# Shaping a nanobody against a Pseudomonas DUF1652 protein

The surface this nanobody covers has three parts: a helix with several exposed hydrophobic side chains, the edge of a neighboring β-strand, and a charged loop just past the helix. It belongs to a DUF1652 domain-containing protein from Pseudomonas.

Target sequence: MNMKQIAGLFEDFIPSYECHASPGAQGSITLQFDSRVTSDAHFTIQGITPERLANEQRILEISQTLQDEFALVRAGLHRKPHV

Starting nanobody: QVQLVESGGGLVQAGGSLRLSCAASGSISDIEIMGWYRQAPGKERELVAAIVAIFSAQYYADSVKGRFTISRDNAKNTVYLQMNSLKPEDTAVYYCAAFDVGIDKEYWGQGTQVTVSS

Predicted starting complex, target first:
Amino acid sequence: MNMKQIAGLFEDFIPSYECHASPGAQGSITLQFDSRVTSDAHFTIQGITPERLANEQRILEISQTLQDEFALVRAGLHRKPHV
Amino acid sequence: QVQLVESGGGLVQAGGSLRLSCAASGSISDIEIMGWYRQAPGKERELVAAIVAIFSAQYYADSVKGRFTISRDNAKNTVYLQMNSLKPEDTAVYYCAAFDVGIDKEYWGQGTQVTVSS
Repeated sequence: MNMKQIAGLFEDFIPSYECHASPGAQGSITLQFDSRVTSDAHFTIQGITPERLANEQRILEISQTLQDEFALVRAGLHRKPHV
Repeated sequence: QVQLVESGGGLVQAGGSLRLSCAASGSISDIEIMGWYRQAPGKERELVAAIVAIFSAQYYADSVKGRFTISRDNAKNTVYLQMNSLKPEDTAVYYCAAFDVGIDKEYWGQGTQVTVSS
């Protein structure tokens, strides 16, 4: 599965984000997610082995995890120390 | 209890590089998010970069994207911020933060000064 096909599947499963897939270090894959809804939500995932992205079912499972992780980081982004 | 120990701040010329470290210890198994915040004089504290422990998804503020890189060494329970192409506007106190979502608790380091001269 090539980088364009991988990115397209991520966009299908997480339609609120653009996805760009590119080669990383040592044969890994880098994913860049940029929110289509808010201009300040950008996420990078590095070091993904190609096996983890080998088929649509694996990409779906990762997409579900990433949505949860993006939500956690965004919640933390807006936290401030208690006064 | 979680303790965060920061290091790596200092004085650097514009265009230079610094690497900040944040070593975490204590009850760290439930820390889901670690990140770096900064506060410049007269400004509010802002998030610079964050990393999620489980899948290593990384966030960067727009002002640092492409120049700063957050990373994690799980063996050392340490998070790093590599700061390249530093600008005077990056001058601030940089704070490490960790979030334990399970008990709704946040932990902060004491901060490390970064000063970028023109």

None of these binders has been made or tested, so every structure and binding effect is a prediction. Residues are numbered sequentially along each chain, without an antibody numbering scheme. Each variant changes the nanobody and is compared with the baseline, the best design so far.

## Variant 1

The predicted effect of Ile33→Val, Ser56→Pro, Tyr59→Val and Asp104→Asn on binding is detrimental. In the baseline, Tyr59 of CDR2 lies against the target's Ala41, Phe43, Val73 and Leu77 and hydrogen-bonds to its Asp40 backbone. Valine has neither that reach nor the hydroxyl. Asn104 also gives up the charge that pairs with target Arg79. With no reliable pose for the variant, these explanations remain inferences.

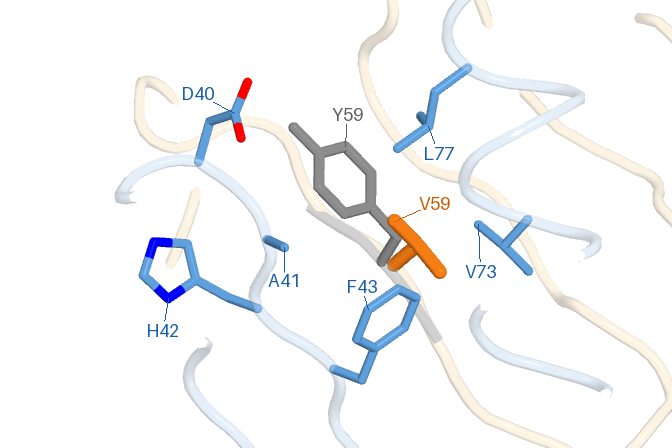
Tyr59→Val laid onto the baseline pose near target Asp40, Phe43, Val73 and Leu77, with the old side chain gray, the new one orange and the target blue. In every panel, a dashed line is a polar contact in that particular model; only those that persist from model to model count as bonds in the text.

## Variant 2

Next to the baseline, the variant with Ala53→Lys and Ile54→Gly is predicted to bind worse. Its placement is uncertain, and the old contacts offer little explanation: in CDR2, Ala53 makes no lasting contact and Ile54 only grazes target Glu69.

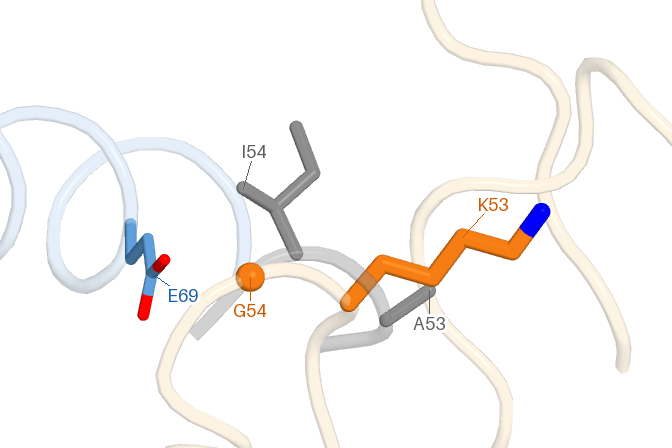
Ile54→Gly and Ala53→Lys beside target Glu69.

## Variant 3

With Gln58→Leu and Asp104→Tyr, predicted affinity is compromised. Gln58 meets the target strand at Thr44 through a backbone-to-backbone hydrogen bond, which leucine could in principle keep. Tyrosine cannot replace the salt bridge from CDR3 to target Arg79, but without a clear pose neither change can be singled out.

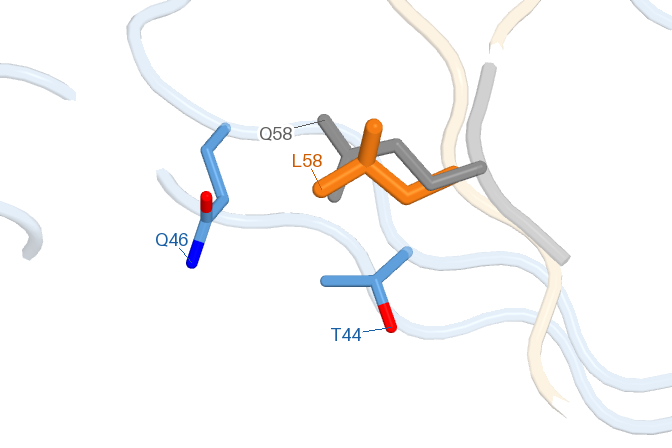
Gln58→Leu near target Thr44 and Gln46.

## Variant 4

Together, Tyr59→Asn, Val101→Leu, Asp104→Glu and Glu106→Arg disfavor binding in the model, and no convincing complex emerges. Asparagine puts a small polar group where a ring covered hydrophobic surface. In CDR3, Val101 loses its original shape against target Leu72, while Arg106 brings positive charge toward target Arg79 and Lys80. Any of these could contribute.

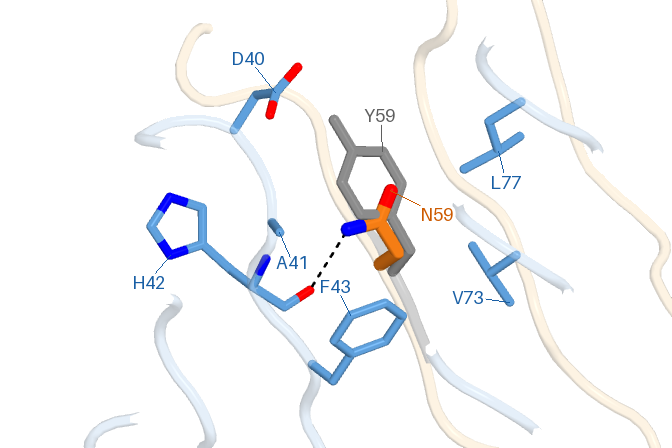
Tyr59→Asn among target Asp40, Phe43, Val73 and Leu77.

## Variant 5

The changes Val52→Tyr, Ala57→Met, Gln58→His and Tyr59→Pro seem to hurt predicted binding badly. Val52 sits against the target's Glu69 and Val73, and Ala57 against its Ile45, so larger replacements may not fit. Proline removes the ring at 59 and may distort the backbone beside the strand contact. The resulting pose is too uncertain to check.

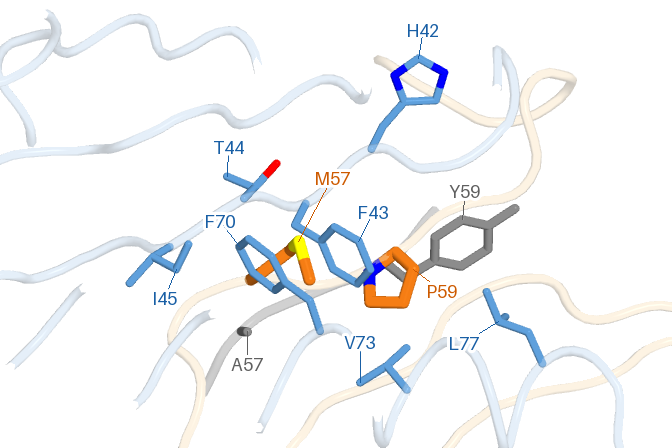
Tyr59→Pro and Ala57→Met laid onto the baseline pose near target Phe43, Ile45, Phe70 and Val73.

## Variant 6

Ile33→Val with Glu106→Ser has a detrimental effect on computed binding and leaves the pose unresolved. Ile33 of CDR1 rests on target Leu72 and Val73, and the shorter valine may cover them less well. Glu106 only brushes the target's charged loop, though losing its negative charge could also matter.

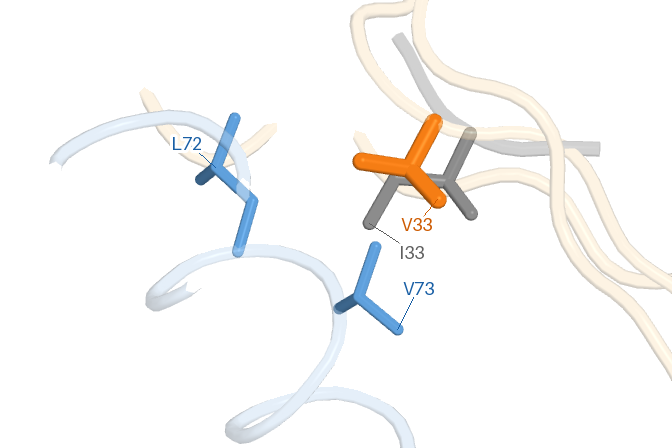
Ile33→Val facing target Leu72 and Val73.

## Variant 7

The variant with Glu32→Lys and Phe55→Gln is predicted to bind about as well as the baseline, which stays. It adopts a different pose, however. Phe55 of CDR2 was nestled among the target's Ile45, Arg52, Ile62, Thr65, Leu66 and Glu69, whereas Gln55 only skims target Leu72. Lys32 has no stable contact. The tie therefore does not show that glutamine suits the original pocket.

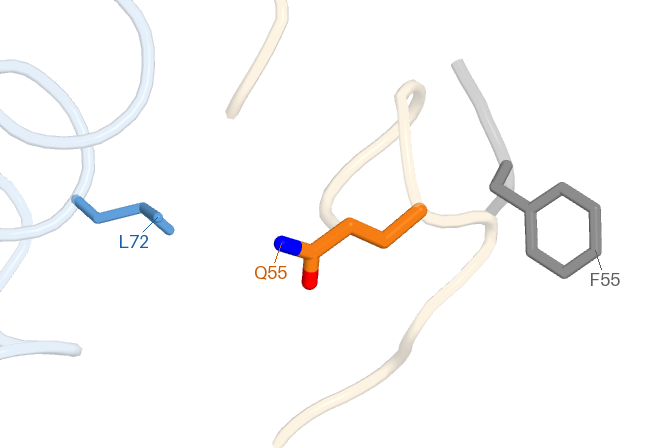
Phe55→Gln near target Leu72, with the old binder laid onto the new pose.

## Variant 8

With Ile33→Leu and Ile54→Ser, predicted affinity is essentially unaltered, and neither is kept. Leu33 shifts from the target's Leu72 and Val73 to its Val73 and Leu77. Ser54 adds a hydrogen bond to target Glu69, while binder Phe99 loses contact with target Arg79. Gains and losses may simply cancel.

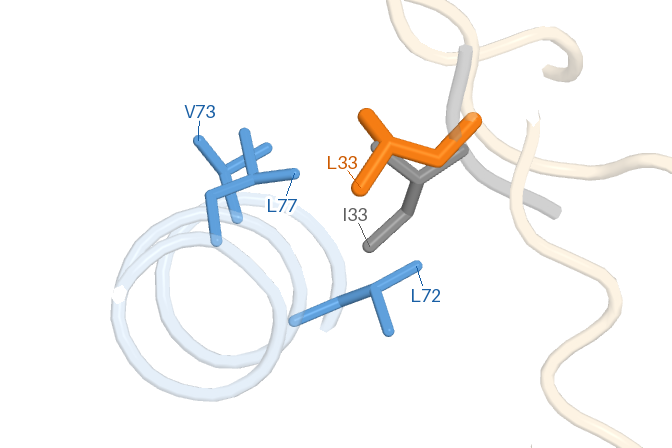
Ile33→Leu beside target Leu72, Val73 and Leu77.

## Variant 9

Ala57→His and Val101→Glu strongly disfavor modelled binding, with no dependable pose. Histidine needs much more room than the alanine touching target Ile45. Glutamate puts a charge where valine met target Leu72, and burying an unpaired charge is usually costly. Both are plausible causes.

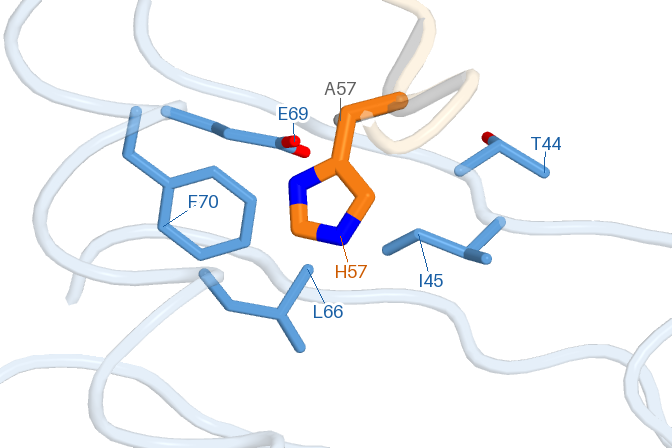
Ala57→His laid onto the baseline pose near target Ile45, Leu66, Glu69 and Phe70.

## Variant 10

The Gln58→Asp and Tyr59→Ser changes seem to hurt predicted binding, and the nanobody finds no clear position. Serine keeps a hydroxyl but cannot span the target's Phe43, Val73 and Leu77 as tyrosine does. Aspartate adds a charge beside target Thr44, which may be a separate penalty.

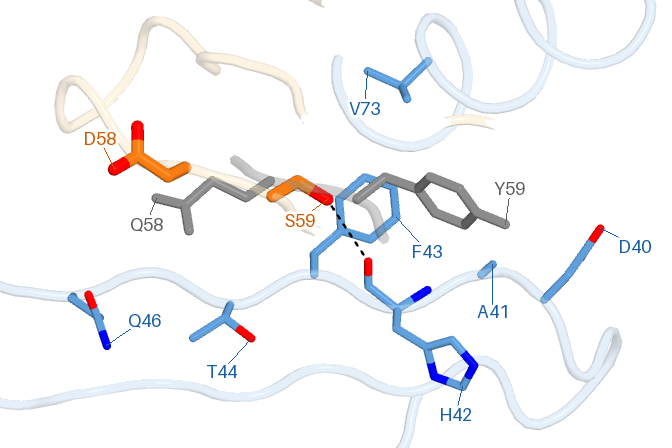
Tyr59→Ser and Gln58→Asp near target Phe43, Thr44, Gln46 and Val73.

## Variant 11

The computed effect of Val52→Ile, Ile54→Val, Phe55→Ala and Tyr59→Trp is unfavorable. Alanine would leave the pocket by target Ile62 and Leu66 largely empty, while isoleucine and tryptophan add bulk against the helix around target Val73. Lacking a trustworthy pose, we cannot say whether tryptophan alone would fit.

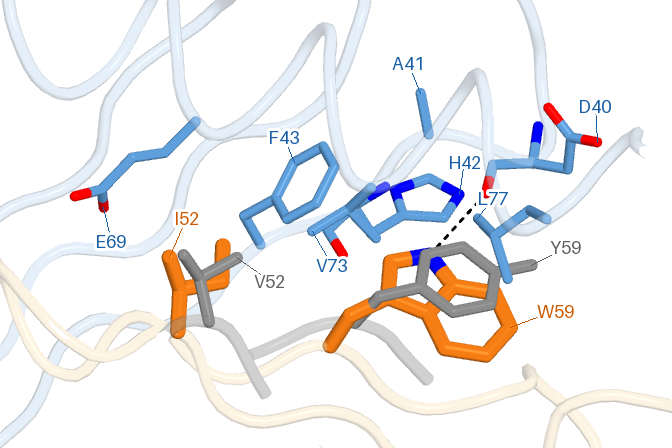
Tyr59→Trp and Val52→Ile near target Phe43, Glu69, Val73 and Leu77.

## Variant 12

The variant with Glu32→Ser, Ile33→Tyr, Phe55→Leu and Phe99→Thr is predicted to bind better, and becomes the baseline. Leu55 keeps the contacts with target Ile62, Thr65, Leu66 and Glu69, letting go of Ile45 and Arg52. Tyr33 covers target Leu72 and Val73, while Ser32 stays peripheral. In CDR3, Thr99 replaces packing against target Arg79 with a hydrogen bond.

Nearby, binder Ala57 gains packing and a backbone hydrogen bond with target Glu69, suggesting that CDR2 seats more closely. The binder's Tyr59 hydrogen bond and Asp104 salt bridge both disappear, so neither looks essential. The credit belongs to the four changes as a group.

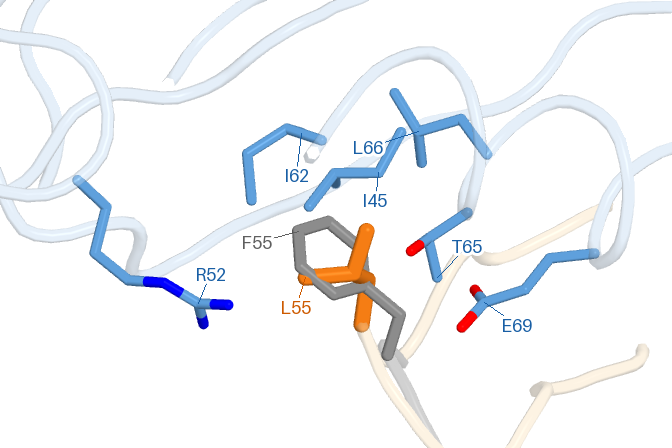
Phe55→Leu among target Ile45, Arg52, Ile62, Thr65, Leu66 and Glu69.

## Variant 13

With Tyr33→Asn and Leu55→Ile, predicted affinity is severely compromised and the pose becomes doubtful. Asparagine offers little hydrophobic cover for target Leu72 and Val73. Isoleucine matches leucine in size but branches closer to the backbone, which may fit poorly against target Ile62 and Leu66.

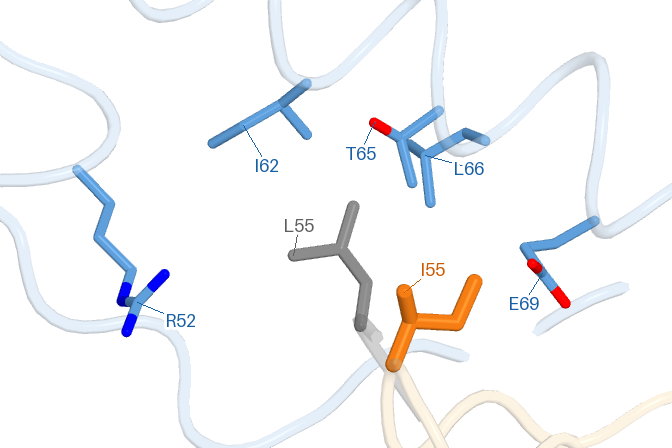
Leu55→Ile near target Ile62, Thr65, Leu66 and Glu69.

## Variant 14

Tyr33→Arg and Ile54→Leu sharply disfavor computed binding. Arginine brings a charge to the hydrophobic patch at target Leu72 and Val73, not far from the like-charged Arg79. Leucine alters a residue now resting on target Thr65. The arginine is the likelier culprit, though no firm pose supports that guess.

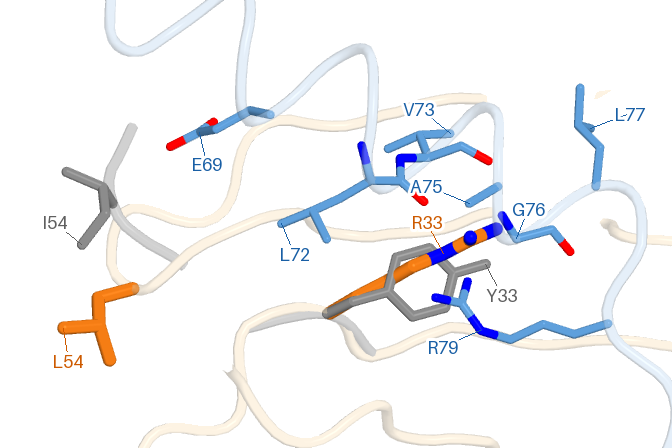
Tyr33→Arg and Ile54→Leu laid onto the baseline pose near target Glu69, Leu72, Val73 and Arg79.

## Variant 15

Ser32→Gln and Val52→Gln seem to hurt a great deal in the prediction, which yields no settled complex. Ser32 hardly meets the target, but Val52 presses against its Glu69. A longer, polar side chain there may crowd the helix.

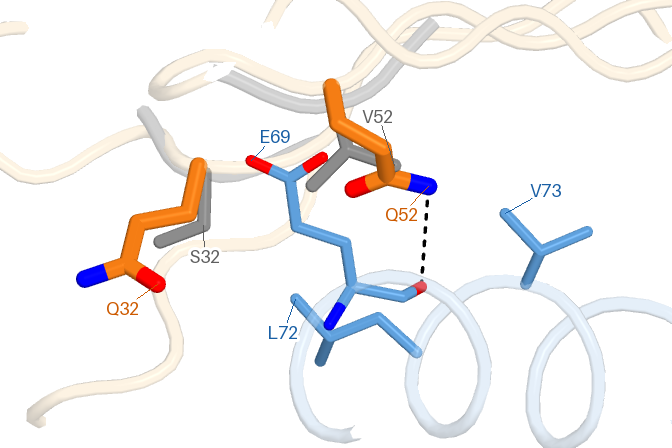
Val52→Gln and Ser32→Gln near target Glu69, Leu72 and Val73.

## Variant 16

The predicted effect of Tyr33→Phe and Ser56→Gly is favorable, and both carry forward. Phe33 sheds the hydroxyl and rests on target Val73, releasing Leu72. Gly56, like serine, only brushes target Thr44 and Glu69, but may let CDR2 turn more easily. The contacts do not explain the gain: binder Glu44, Ile54 and Trp108 actually lose their interactions with target Lys80, Thr65 and Pro81, respectively.

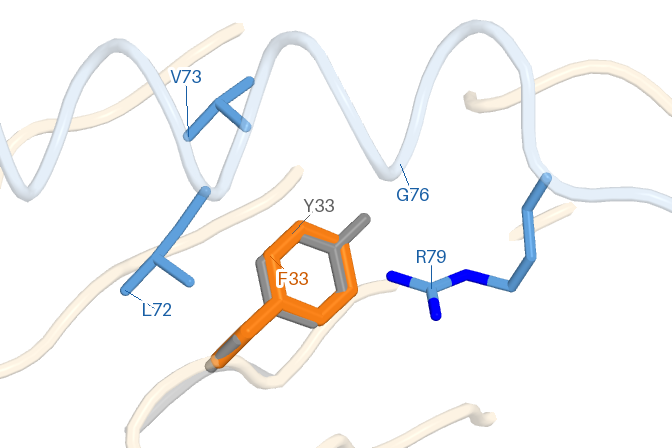
Tyr33→Phe near target Leu72, Val73, Gly76 and Arg79.

## Variant 17

Next to this baseline, the variant with Gly56→Leu and Tyr59→Arg is expected to bind far worse, and cannot be placed reliably. Leucine adds bulk and restricts the CDR2 backbone. Arginine sets a charge where the tyrosine ring covered target Phe43, Val73 and Leu77, probably a poor exchange.

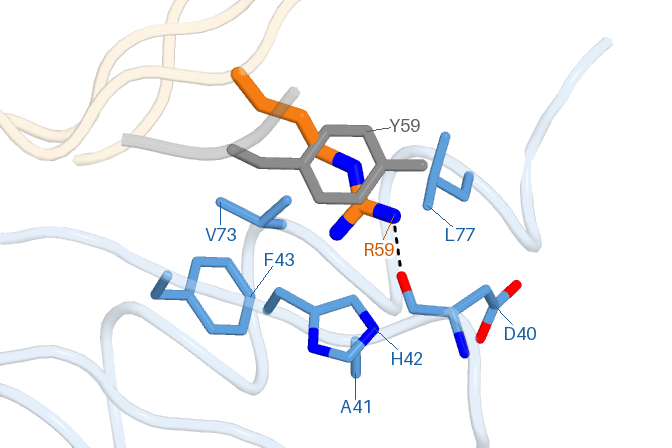
Tyr59→Arg among target Phe43, Val73 and Leu77.

## Variant 18

With Ile54→Gly and Gln58→Met, predicted affinity is improved, giving a new baseline. Met58 keeps the backbone pairing with target Thr44 and lays its flexible side chain along Thr44 and Gln46. Position 54 loses a backbone hydrogen bond to target Glu69, but Gly56 gains one. Binder Ala57 now reaches target Phe70, and Trp108 returns to target Pro81.

A more flexible loop may be settling closer to the helix. Yet Gly54 was also part of the weaker variant 2, so its value may depend on its neighbors, or methionine may supply the gain.

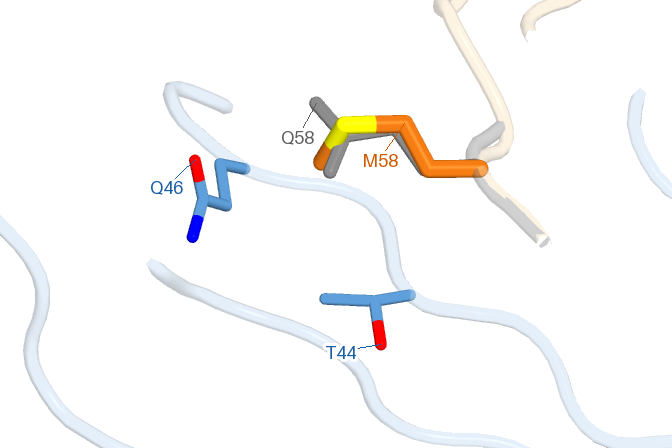
Gln58→Met against target Thr44 and Gln46.

## Variant 19

Phe33→Tyr and Ala53→Lys have a neutral influence on modelled binding, so the baseline stands. Tyr33 adds target Leu72 to phenylalanine's contacts with Val73 and Gly76. Lys53, like alanine, only grazes target Glu69. Either ring seems acceptable at 33, which hints that Gly56 mattered in variant 16.

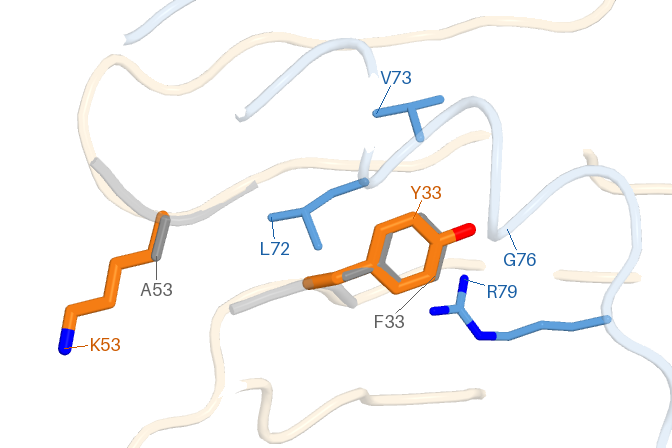
Phe33→Tyr and Ala53→Lys, with target Leu72, Val73, Gly76 and Arg79.

## The final design

The best design is variant 18, which has a confidently modelled interface and is predicted to bind far better than the start. It carries Glu32→Ser, Ile33→Phe, Ile54→Gly, Phe55→Leu, Ser56→Gly, Gln58→Met and Phe99→Thr.

Final nanobody: QVQLVESGGGLVQAGGSLRLSCAASGSISDISFMGWYRQAPGKERELVAAIVAGLGAMYYADSVKGRFTISRDNAKNTVYLQMNSLKPEDTAVYYCAATDVGIDKEYWGQGTQVTVSS

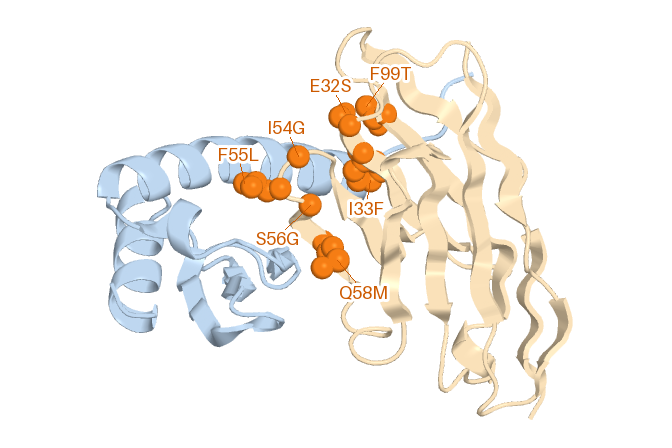
The final complex, with the target pale blue, the binder pale orange and side chains that differ from the start as orange spheres.

## What this target wants

The predictions favor hydrophobic cover along the target helix. That means an aromatic ring at binder position 33 over target Val73, leucine at 55 against Ile62, Thr65 and Leu66, and tyrosine at 59 across Phe43, Val73 and Leu77. Every variant that replaces Tyr59 fares worse, although always alongside other changes.

CDR2 is favored when its other side chains stay compact: valine at 52, alanine at 57, and glycines at 54 and 56. The backbone of residues 55 to 57 can then hydrogen-bond to target Glu69, while Met58 pairs with the strand at Thr44. At the charged loop, binder Thr99 and Glu106 give target Arg79 a hydrogen bond and a salt bridge. The framework helps too, with Tyr37 at target Gly76, Leu47 on Leu77 and Trp108 on Pro81.

The models argue against bulk at binder positions 52, 56 and 57, small polar residues at 33 and 59, and charge at 33, 59 or 101. Because every variant combines changes, these preferences are best treated as guides to which combinations to try.